# Nanobody substitutions against a DUF1476 protein

The target is a DUF1476 domain-containing protein from Alphaproteobacteria.

Target sequence: MSVVATMNSKRATDEVRHANDELEHFYLEAKRNKKIANWAAKKLGLDKKEYFLELISADLTSAGPKPVIDRILNDFAKAGLEISEEKVWEKLREFESEILGEMLQAQAKQTKAEMKAKEKKDKKKKKK

Starting nanobody, numbered sequentially: QVQLVETGGGLVQAGGSLRLSCAASGSLLRILAMGWFRQAPGKEREFVATIIEVLKETYYADSVKGRFTISRDNGKNMVYLQMHSLKPEDTAIYYCAAGRSFKVLSPEGYPYWGQGTQVTVSS

Predicted structure:
Amino acid sequence: MSVVATMNSKRATDEVRHANDELEHFYLEAKRNKKIANWAAKKLGLDKKEYFLELISADLTSAGPKPVIDRILNDFAKAGLEISEEKVWEKLREFESEILGEMLQAQAKQTKAEMKAKEKKDKKKKKK
Amino acid sequence: QVQLVETGGGLVQAGGSLRLSCAASGSLLRILAMGWFRQAPGKEREFVATIIEVLKETYYADSVKGRFTISRDNGKNMVYLQMHSLKPEDTAIYYCAAGRSFKVLSPEGYPYWGQGTQVTVSS
């Protein structure tokens, strides 16, 4: 559910904030898993789409990021890559920060558009 | 609760084209994937195509790659399956499905299903 633009009560505002937080977390996890999988696939010399499909098909995403990271580390070891668990967690945090920045930028853009629409409505009402 | 309604099925000759549509309504929060499955008489339901909207990812069964295209209409809760170069082996009931998990290639990943639309490809 998108943010309800007509919220006027404390209770309704709290319910919108809760739903929005859940939606943001859900999308953050989805995008994070794709980015880290794509990064790992590049290191492994594998096709990004096929590797991501392999990870999501193994149902690794239900217990946070650890199972995905463990699978990536195992694949690195099998390929003889010396990439530490610390490095993989660092990349994960970098991707999460990037995604959060994109989400905040999108929020700011939406708010600006809503303010322009309200200004247009207000001008139309004040005509005459 | 999610409601899915398929349209666009019918009878077509081999080599022909059809476009299936799926309209989604209800509680669509946290729907991650929408997809198409099909079931031929006497066979198990099989994966055809899926789209993970938020990630801009699409996946296809090998048997339909290059012939079928799954897509979504922006701003609407519609998913389409454009089918080209249809073969008699494509004859089946086609189901639209919606799911909330990354288990997108199997029916277990989809708690919500439409009633299906028949596609029949004559030789």
């Amino acid at each position: 559910m998108s943010v309800v633009a007509t919220m006027n009560s404390k209770r309704a505002t709290d319910e919108v904030r809760h739903a929005n937080d859940e939606l943001e977390h859900f999308y953050l996890e989805a995008k994070r898993n794709k980015k880290i999988a794509n990064w790992a696939a590049k290191k492994l010399g594998l096709d990004k789409k096929e590797y991501f499909l392999e990870l999501i098909s193994a149902d690794l995403t239900s217990a946070g990021p650890k199972p995905v990271i463990d699978r990536i580390l195992n694949d690195f070891a099998k390929a003889g890559l010396e990439i530490s668990e610390e490095k993989v967690w660092e990349k994960l945090r970098e991707f999460e920060s990037e995604i959060l920045g994109e989400m905040l930028q999108a929020q700011a853009k939406q708010t600006k558009a809503e303010m322009k629409a309200k200004e247009k409505k207000d001008k139309k009402k004040k005509k005459k | 609760q999610v409601q899915l309604v398929e349209t666009g099925g019918g009878l077509v000759q081999a080599g022909g084209s059809l476009r299936l549509s799926c309209a989604a309504s209800g509680s669509l929060l946290r729907i991650l994937a929408m997809g198409w499955f099909r079931q031929a008489p006497g066979k198990e339901r099989e994966f055809v195509a899926t789209i993970i909207e938020v990630l801009k990812e699409t996946y296809y069964a090998d048997s339909v790659k290059g012939r079928f295209t799954i897509s979504r209409d922006n701003g609407k809760n519609m998913v389409y399956l454009q089918m080209h170069s249809l073969k008699p082996e494509d004859t089946a009931i086609y189901y639209c499905a919606a799911g909330r998990s990354f288990k997108v290639l199997s029916p277990e990943g989809y708690p919500y299903w439409g009633q299906g639309t028949q596609v029949t490809v004559s030789s």

Every structure and every effect on binding here comes from computation, not experiment.

## Around CDR3

Q: Is the E53D, F102L, K103G candidate a predicted improvement over the starting design?

A: No, it is a large step backward, with no reliable pose. In the starting binder, Phe102 rests against target Ala30, Ile56 and Thr61, Lys103 forms a salt bridge with target Asp59, and Glu53 has no lasting contact. Glycine removes that bridge and may loosen CDR3, but the three effects cannot be separated.

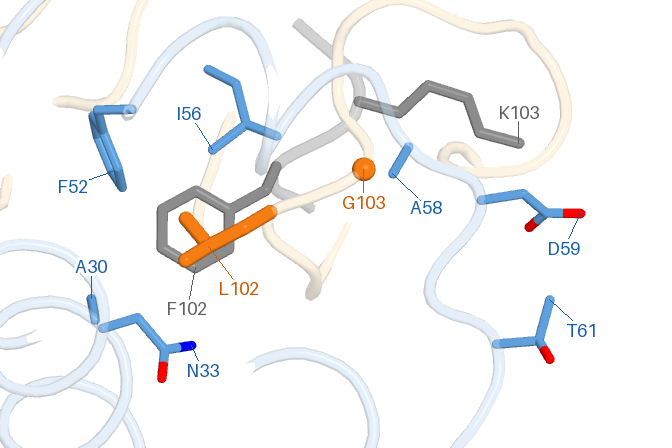
F102L and K103G near target Ala30, Ile56 and Asp59, with old side chains gray, new ones orange and target residues blue. Dashes in these pictures mark polar contacts in a single prediction; a bond that most other predictions lack is treated as absent in the text.

Q: Relative to the starting design, is F102L, K103L, L105I a tighter or looser binder?

A: Much tighter, by prediction, and it becomes the current lead. Binder Leu102 keeps the phenylalanine's partners, Leu103 trades the salt bridge for packing against target Ser57 and Asp59, and Ile105 shifts from target Leu53 to Ser57. Binder Leu32 also gains target Tyr27 and Ala30, while Tyr59 loses Ile56. Aliphatic side chains seem to suit this surface, though the credit is shared.

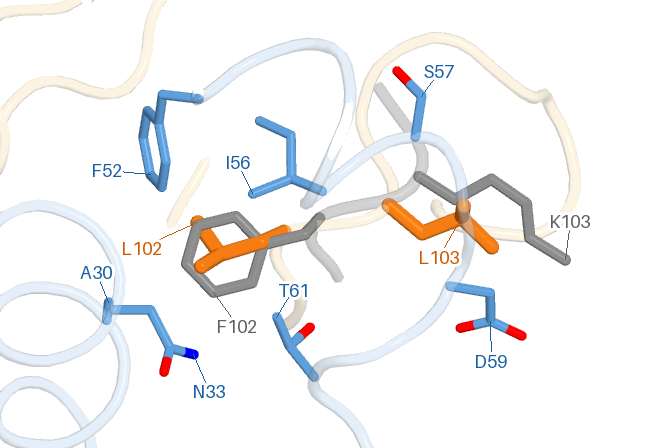
F102L and K103L near target Ala30, Ile56, Ser57 and Asp59.

## CDR1 and the target's Leu23 to Lys31 stretch

Q: In which direction do L29Y, V54F and S101T shift predicted affinity?

A: Sharply downward. Binder Tyr29 newly reaches target Leu23, and Phe54 adds Ala30 and Lys31 to valine's contact with Tyr27. Position 101 has no stable contact either way. Elsewhere the binder gains some packing, but its Leu32 and Leu102 lose target Ala30, and Leu55 stops packing against Lys34. These mixed changes identify no culprit.

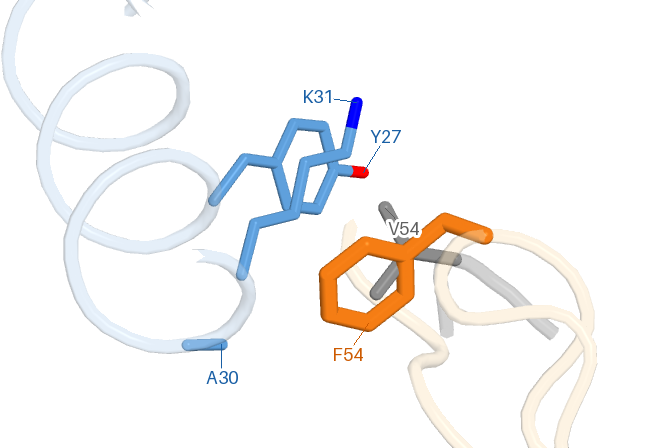
V54F beside target Tyr27, Ala30 and Lys31.

Q: Does L29Y with R30G show enhanced predicted affinity over the current lead?

A: No, it is greatly diminished, and the pose becomes uncertain. In the lead, binder Arg30 lies against target Phe26, while Leu29 has no regular partner. Glycine removes that packing and may make CDR1 too flexible.

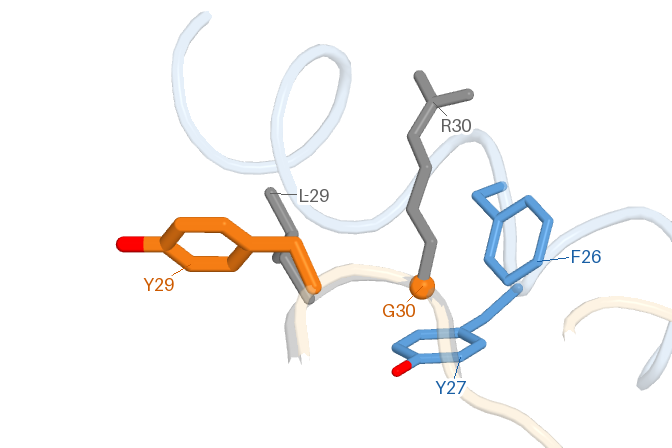
R30G and L29Y, overlaid on the earlier pose, near target Phe26 and Tyr27.

Q: How does predicted affinity change with R30G alone?

A: It falls. Binder Gly30 only grazes target Leu23, Phe26 and Tyr27, and binder Leu32 loses Phe26 too, probably leaving that ring poorly covered. The drop is smaller than before, so Tyr29 seems to add harm alongside Gly30.

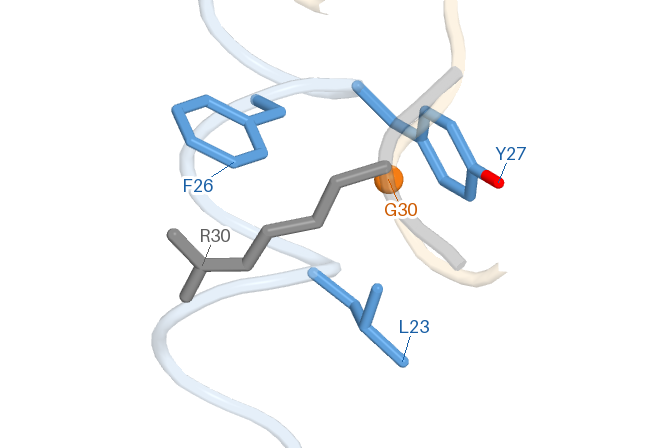
R30G beside target Leu23, Phe26 and Tyr27.

## CDR2, CDR3 and the target's Lys49 to Ser57 helix

Q: Could you tell me whether Y59F with I105G improves predicted affinity?

A: No, it drops steeply, and no dependable pose emerges. In the lead, binder Tyr59 contacts target Lys49 and Leu53, and Ile105 contacts Ser57. One substitution removes a hydroxyl and the other an entire side chain, so either could undermine the fit along this helix.

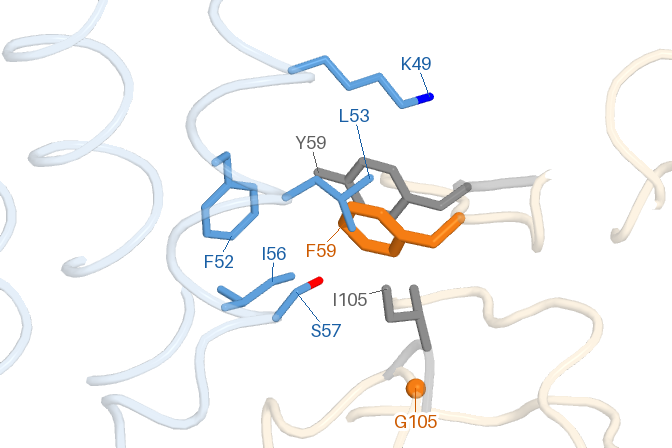
Y59F and I105G near target Lys49, Leu53 and Ser57.

Q: Is K56E a predicted improvement over the current lead?

A: No, it is on par, and the lead stays. Neither lysine nor glutamate at binder position 56 holds a target contact, which probably explains why the charge reversal passes unnoticed here.

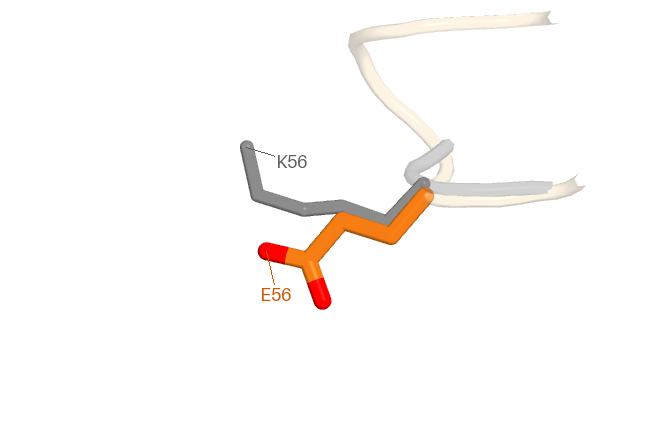
K56E, with no target residue close enough to draw.

Q: Is the Y59S candidate modelled as tighter or looser than the current lead?

A: Much looser, with no settled pose. Serine keeps a hydroxyl but lacks the ring that binder Tyr59 lays against target Lys49 and Leu53. This single substitution suggests that the ring's broad surface matters.

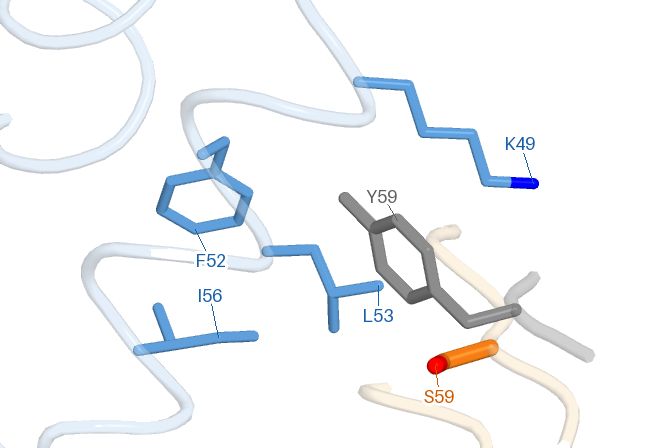
Y59S near target Lys49, Phe52, Leu53 and Ile56.

Q: Which way do I31L and I105Y move expected affinity?

A: Far downward, and the pose is unreliable. In the lead, binder Ile31 just brushes target Tyr27, while Ile105 sits against Ser57. Tyrosine may be too bulky there, although leucine's different branching could also disturb CDR1.

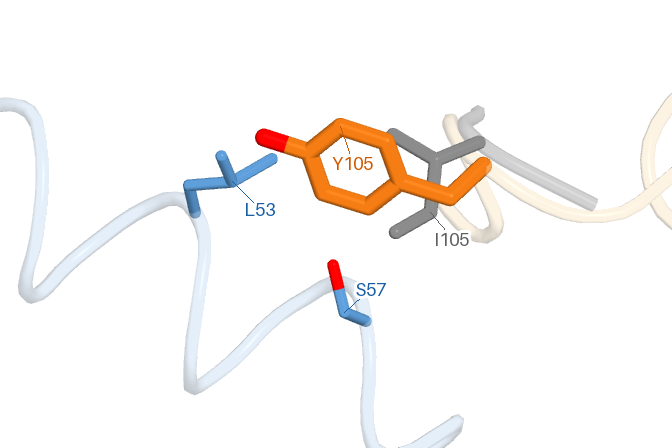
I105Y, overlaid on the earlier pose, beside target Leu53 and Ser57.

Q: Does L102R enhance predicted affinity over the current lead?

A: No, it is severely diminished, with no trustworthy pose. Binder Leu102 sits among target Ala30, Ile56 and Thr61. Arginine would bring a long, charged side chain into this largely nonpolar site, near target Lys31 and Lys34, which plausibly accounts for the loss.

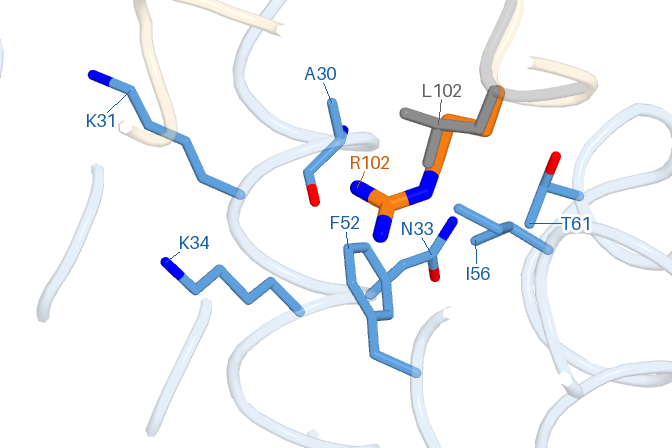
L102R, overlaid on the earlier pose, near target Ala30, Lys31, Lys34 and Ile56.

Q: What happens to predicted affinity with R30Q, E57T and Y59E?

A: It falls a long way, and the binder's placement becomes uncertain. In the lead, binder Glu57 forms salt bridges with target Lys34 and Lys49, which neutral threonine cannot make. The candidate also replaces the Tyr59 ring and Arg30, the partner of target Phe26, so several losses may combine.

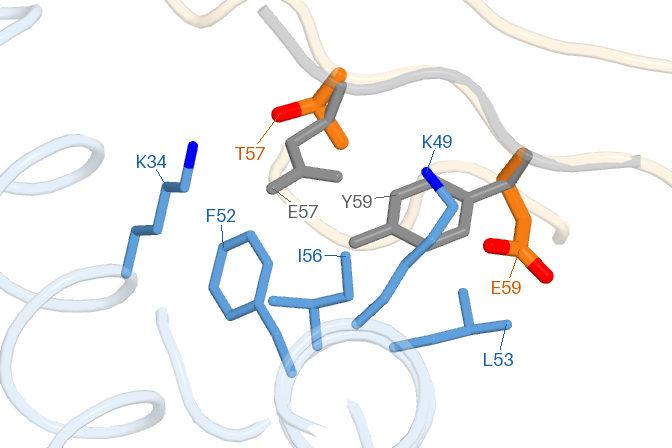
Y59E and E57T, overlaid on the earlier pose, near target Lys34, Lys49 and Leu53.

Q: Would you say that T58V, Y59T and L102I improve predicted affinity?

A: No, it drops heavily, without a credible pose. Binder Thr58 hydrogen-bonds to target Lys49 through backbone, a bond valine could in principle keep. Losing the Tyr59 ring is a likelier cause, given Y59S, though isoleucine at 102 may also fit differently against target Ala30 and Ile56.

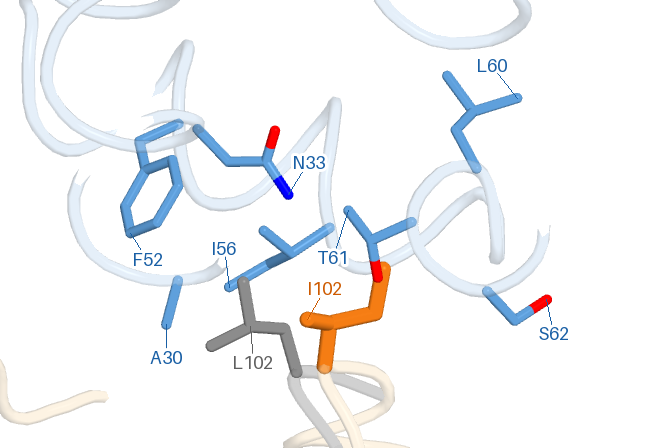
L102I, overlaid on the earlier pose, near target Ala30, Ile56 and Thr61.

## CDR1, CDR2 and the target's Phe26 to Lys34 face

Q: Is V54F alone a predicted improvement over the current lead?

A: Yes, and it becomes the current lead. Binder Val54 contacts only target Tyr27, whereas phenylalanine spans Phe26, Tyr27 and Ala30, probably covering this aromatic patch better. Binder Leu29, Glu57 and Leu102 gain target Leu23, Phe52 and Phe26, respectively. In exchange, binder Arg30, Leu32 and Leu55 give up packing with target Phe26, Ala30 and Lys34, in that order.

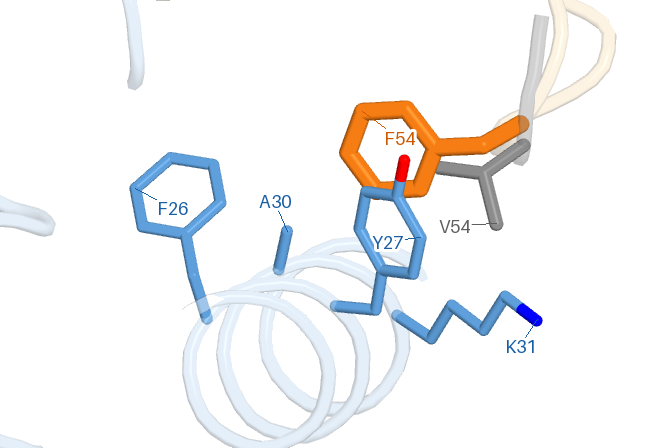
V54F against target Phe26, Tyr27, Ala30 and Lys31.

Q: Is L55F, T58E, L103T predicted to bind more tightly or more loosely than the current lead?

A: Far more loosely, with no convincing pose. In the lead, binder Leu55 nestles among target Ala30, Lys31 and Phe52 and makes a backbone hydrogen bond with Lys34. Phenylalanine may crowd that site, but the candidate also alters Thr58, bonded to target Lys49, and Leu103, against target Ser57.

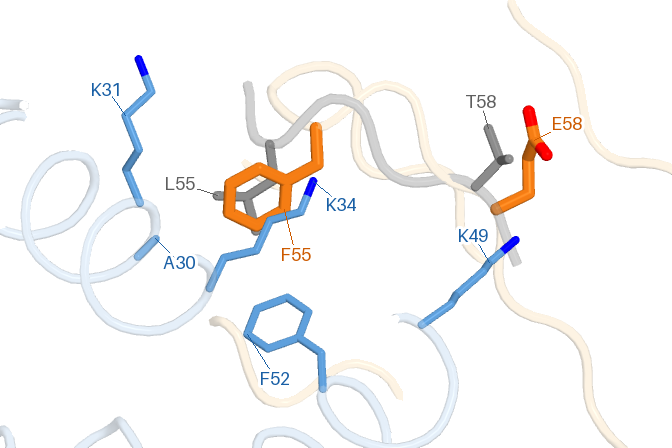
L55F and T58E near target Ala30, Lys34, Lys49 and Phe52.

Q: In which direction does L29Y alone shift predicted affinity?

A: Neither, so the lead stays. Binder Tyr29 keeps leucine's contact with target Leu23 and adds a hydrogen bond to the Ala19 backbone, perhaps merely replacing one with water. This candidate differs from the earlier L29Y, V54F, S101T candidate only at 101, which points to S101T for that large loss. Contacts do not explain why, though threonine's branching might distort CDR3.

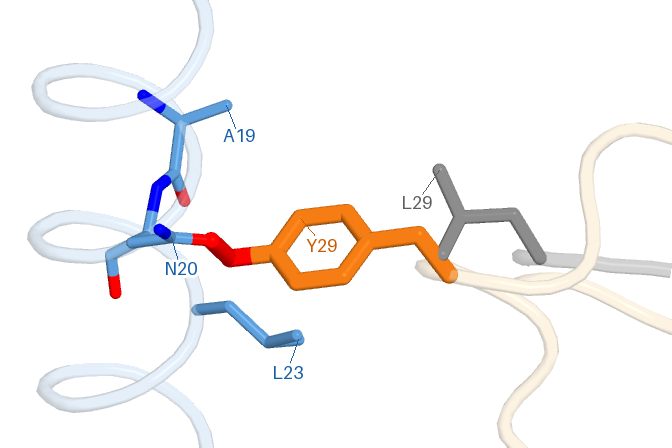
L29Y near target Ala19, Asn20 and Leu23.

Q: With Phe54 in place, does K56E enhance predicted affinity?

A: No, it is diminished, although the same substitution was neutral earlier. Both lysine and glutamate at binder position 56 only skim target Lys34, so contacts do not explain the loss. A substitution's effect can depend on the design that receives it.

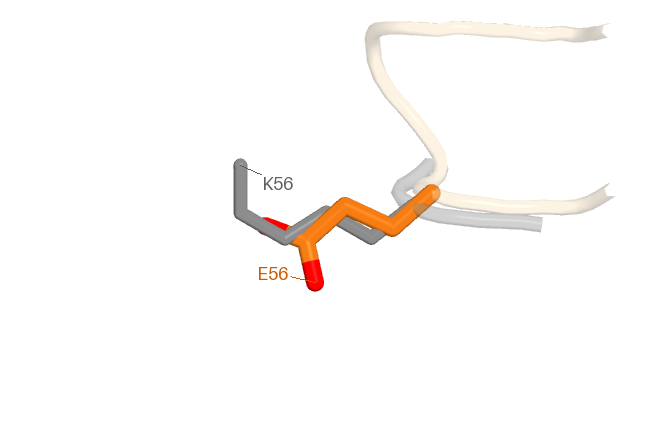
K56E, with no target residue near enough to show.

Q: How does predicted affinity respond to L32A with P111D?

A: It rises, and this candidate becomes the current lead. Binder Ala32 keeps target Phe26 but gives up Tyr27, while neither proline nor aspartate at 111 holds a target contact. Alanine might leave more room for binder Phe54, or aspartate might alter the CDR3 loop, but neither is tested alone.

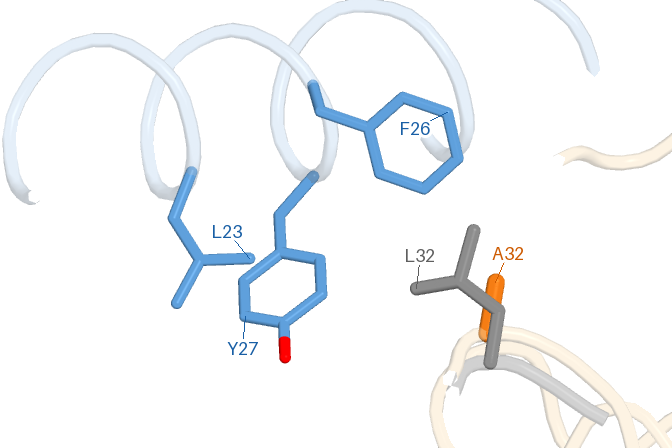
L32A near target Leu23, Phe26 and Tyr27.

## The whole interface

The best design carries L32A, V54F, F102L, K103L, L105I and P111D. It has a confidently modelled interface and is predicted to bind far better than the start.

Its sequence: QVQLVETGGGLVQAGGSLRLSCAASGSLLRIAAMGWFRQAPGKEREFVATIIEFLKETYYADSVKGRFTISRDNGKNMVYLQMHSLKPEDTAIYYCAAGRSLLVISPEGYDYWGQGTQVTVSS

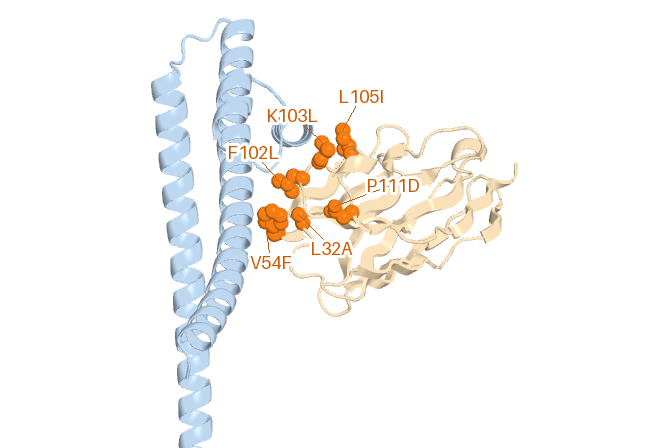
The final complex, with the target pale blue, the binder pale orange and side chains that differ from the start as orange spheres.

The predictions favor nonpolar coverage of the target's helices. Binder Phe54 supplies an aromatic ring for target Phe26, Tyr27 and Ala30, with Ala32 on Phe26 and Leu29 on Leu23. Binder Leu55 fits against target Ala30, Lys31 and Phe52, and the Tyr59 ring covers Lys49 and Leu53. CDR3 fares best with aliphatic side chains, selected together: Leu102 against target Phe26, Ala30 and Ile56, Leu103 against Ser57, and Ile105 against Leu53 and Ser57.

Polar contacts accompany this packing. Binder Glu57 pairs with target Lys34 and Lys49, binder Leu55 and Thr58 make backbone hydrogen bonds with those same lysines, and framework Lys65 pairs with target Glu50.

The predictions argue against serine at binder position 59, arginine at 102, glycine at 30 and, with Phe54 present, glutamate at 56. Threonine at 101 is also disfavored in the one setting tested. Glycine at 103 or 105 and tyrosine at 105 appear only in losing combinations, so the case against them is less certain.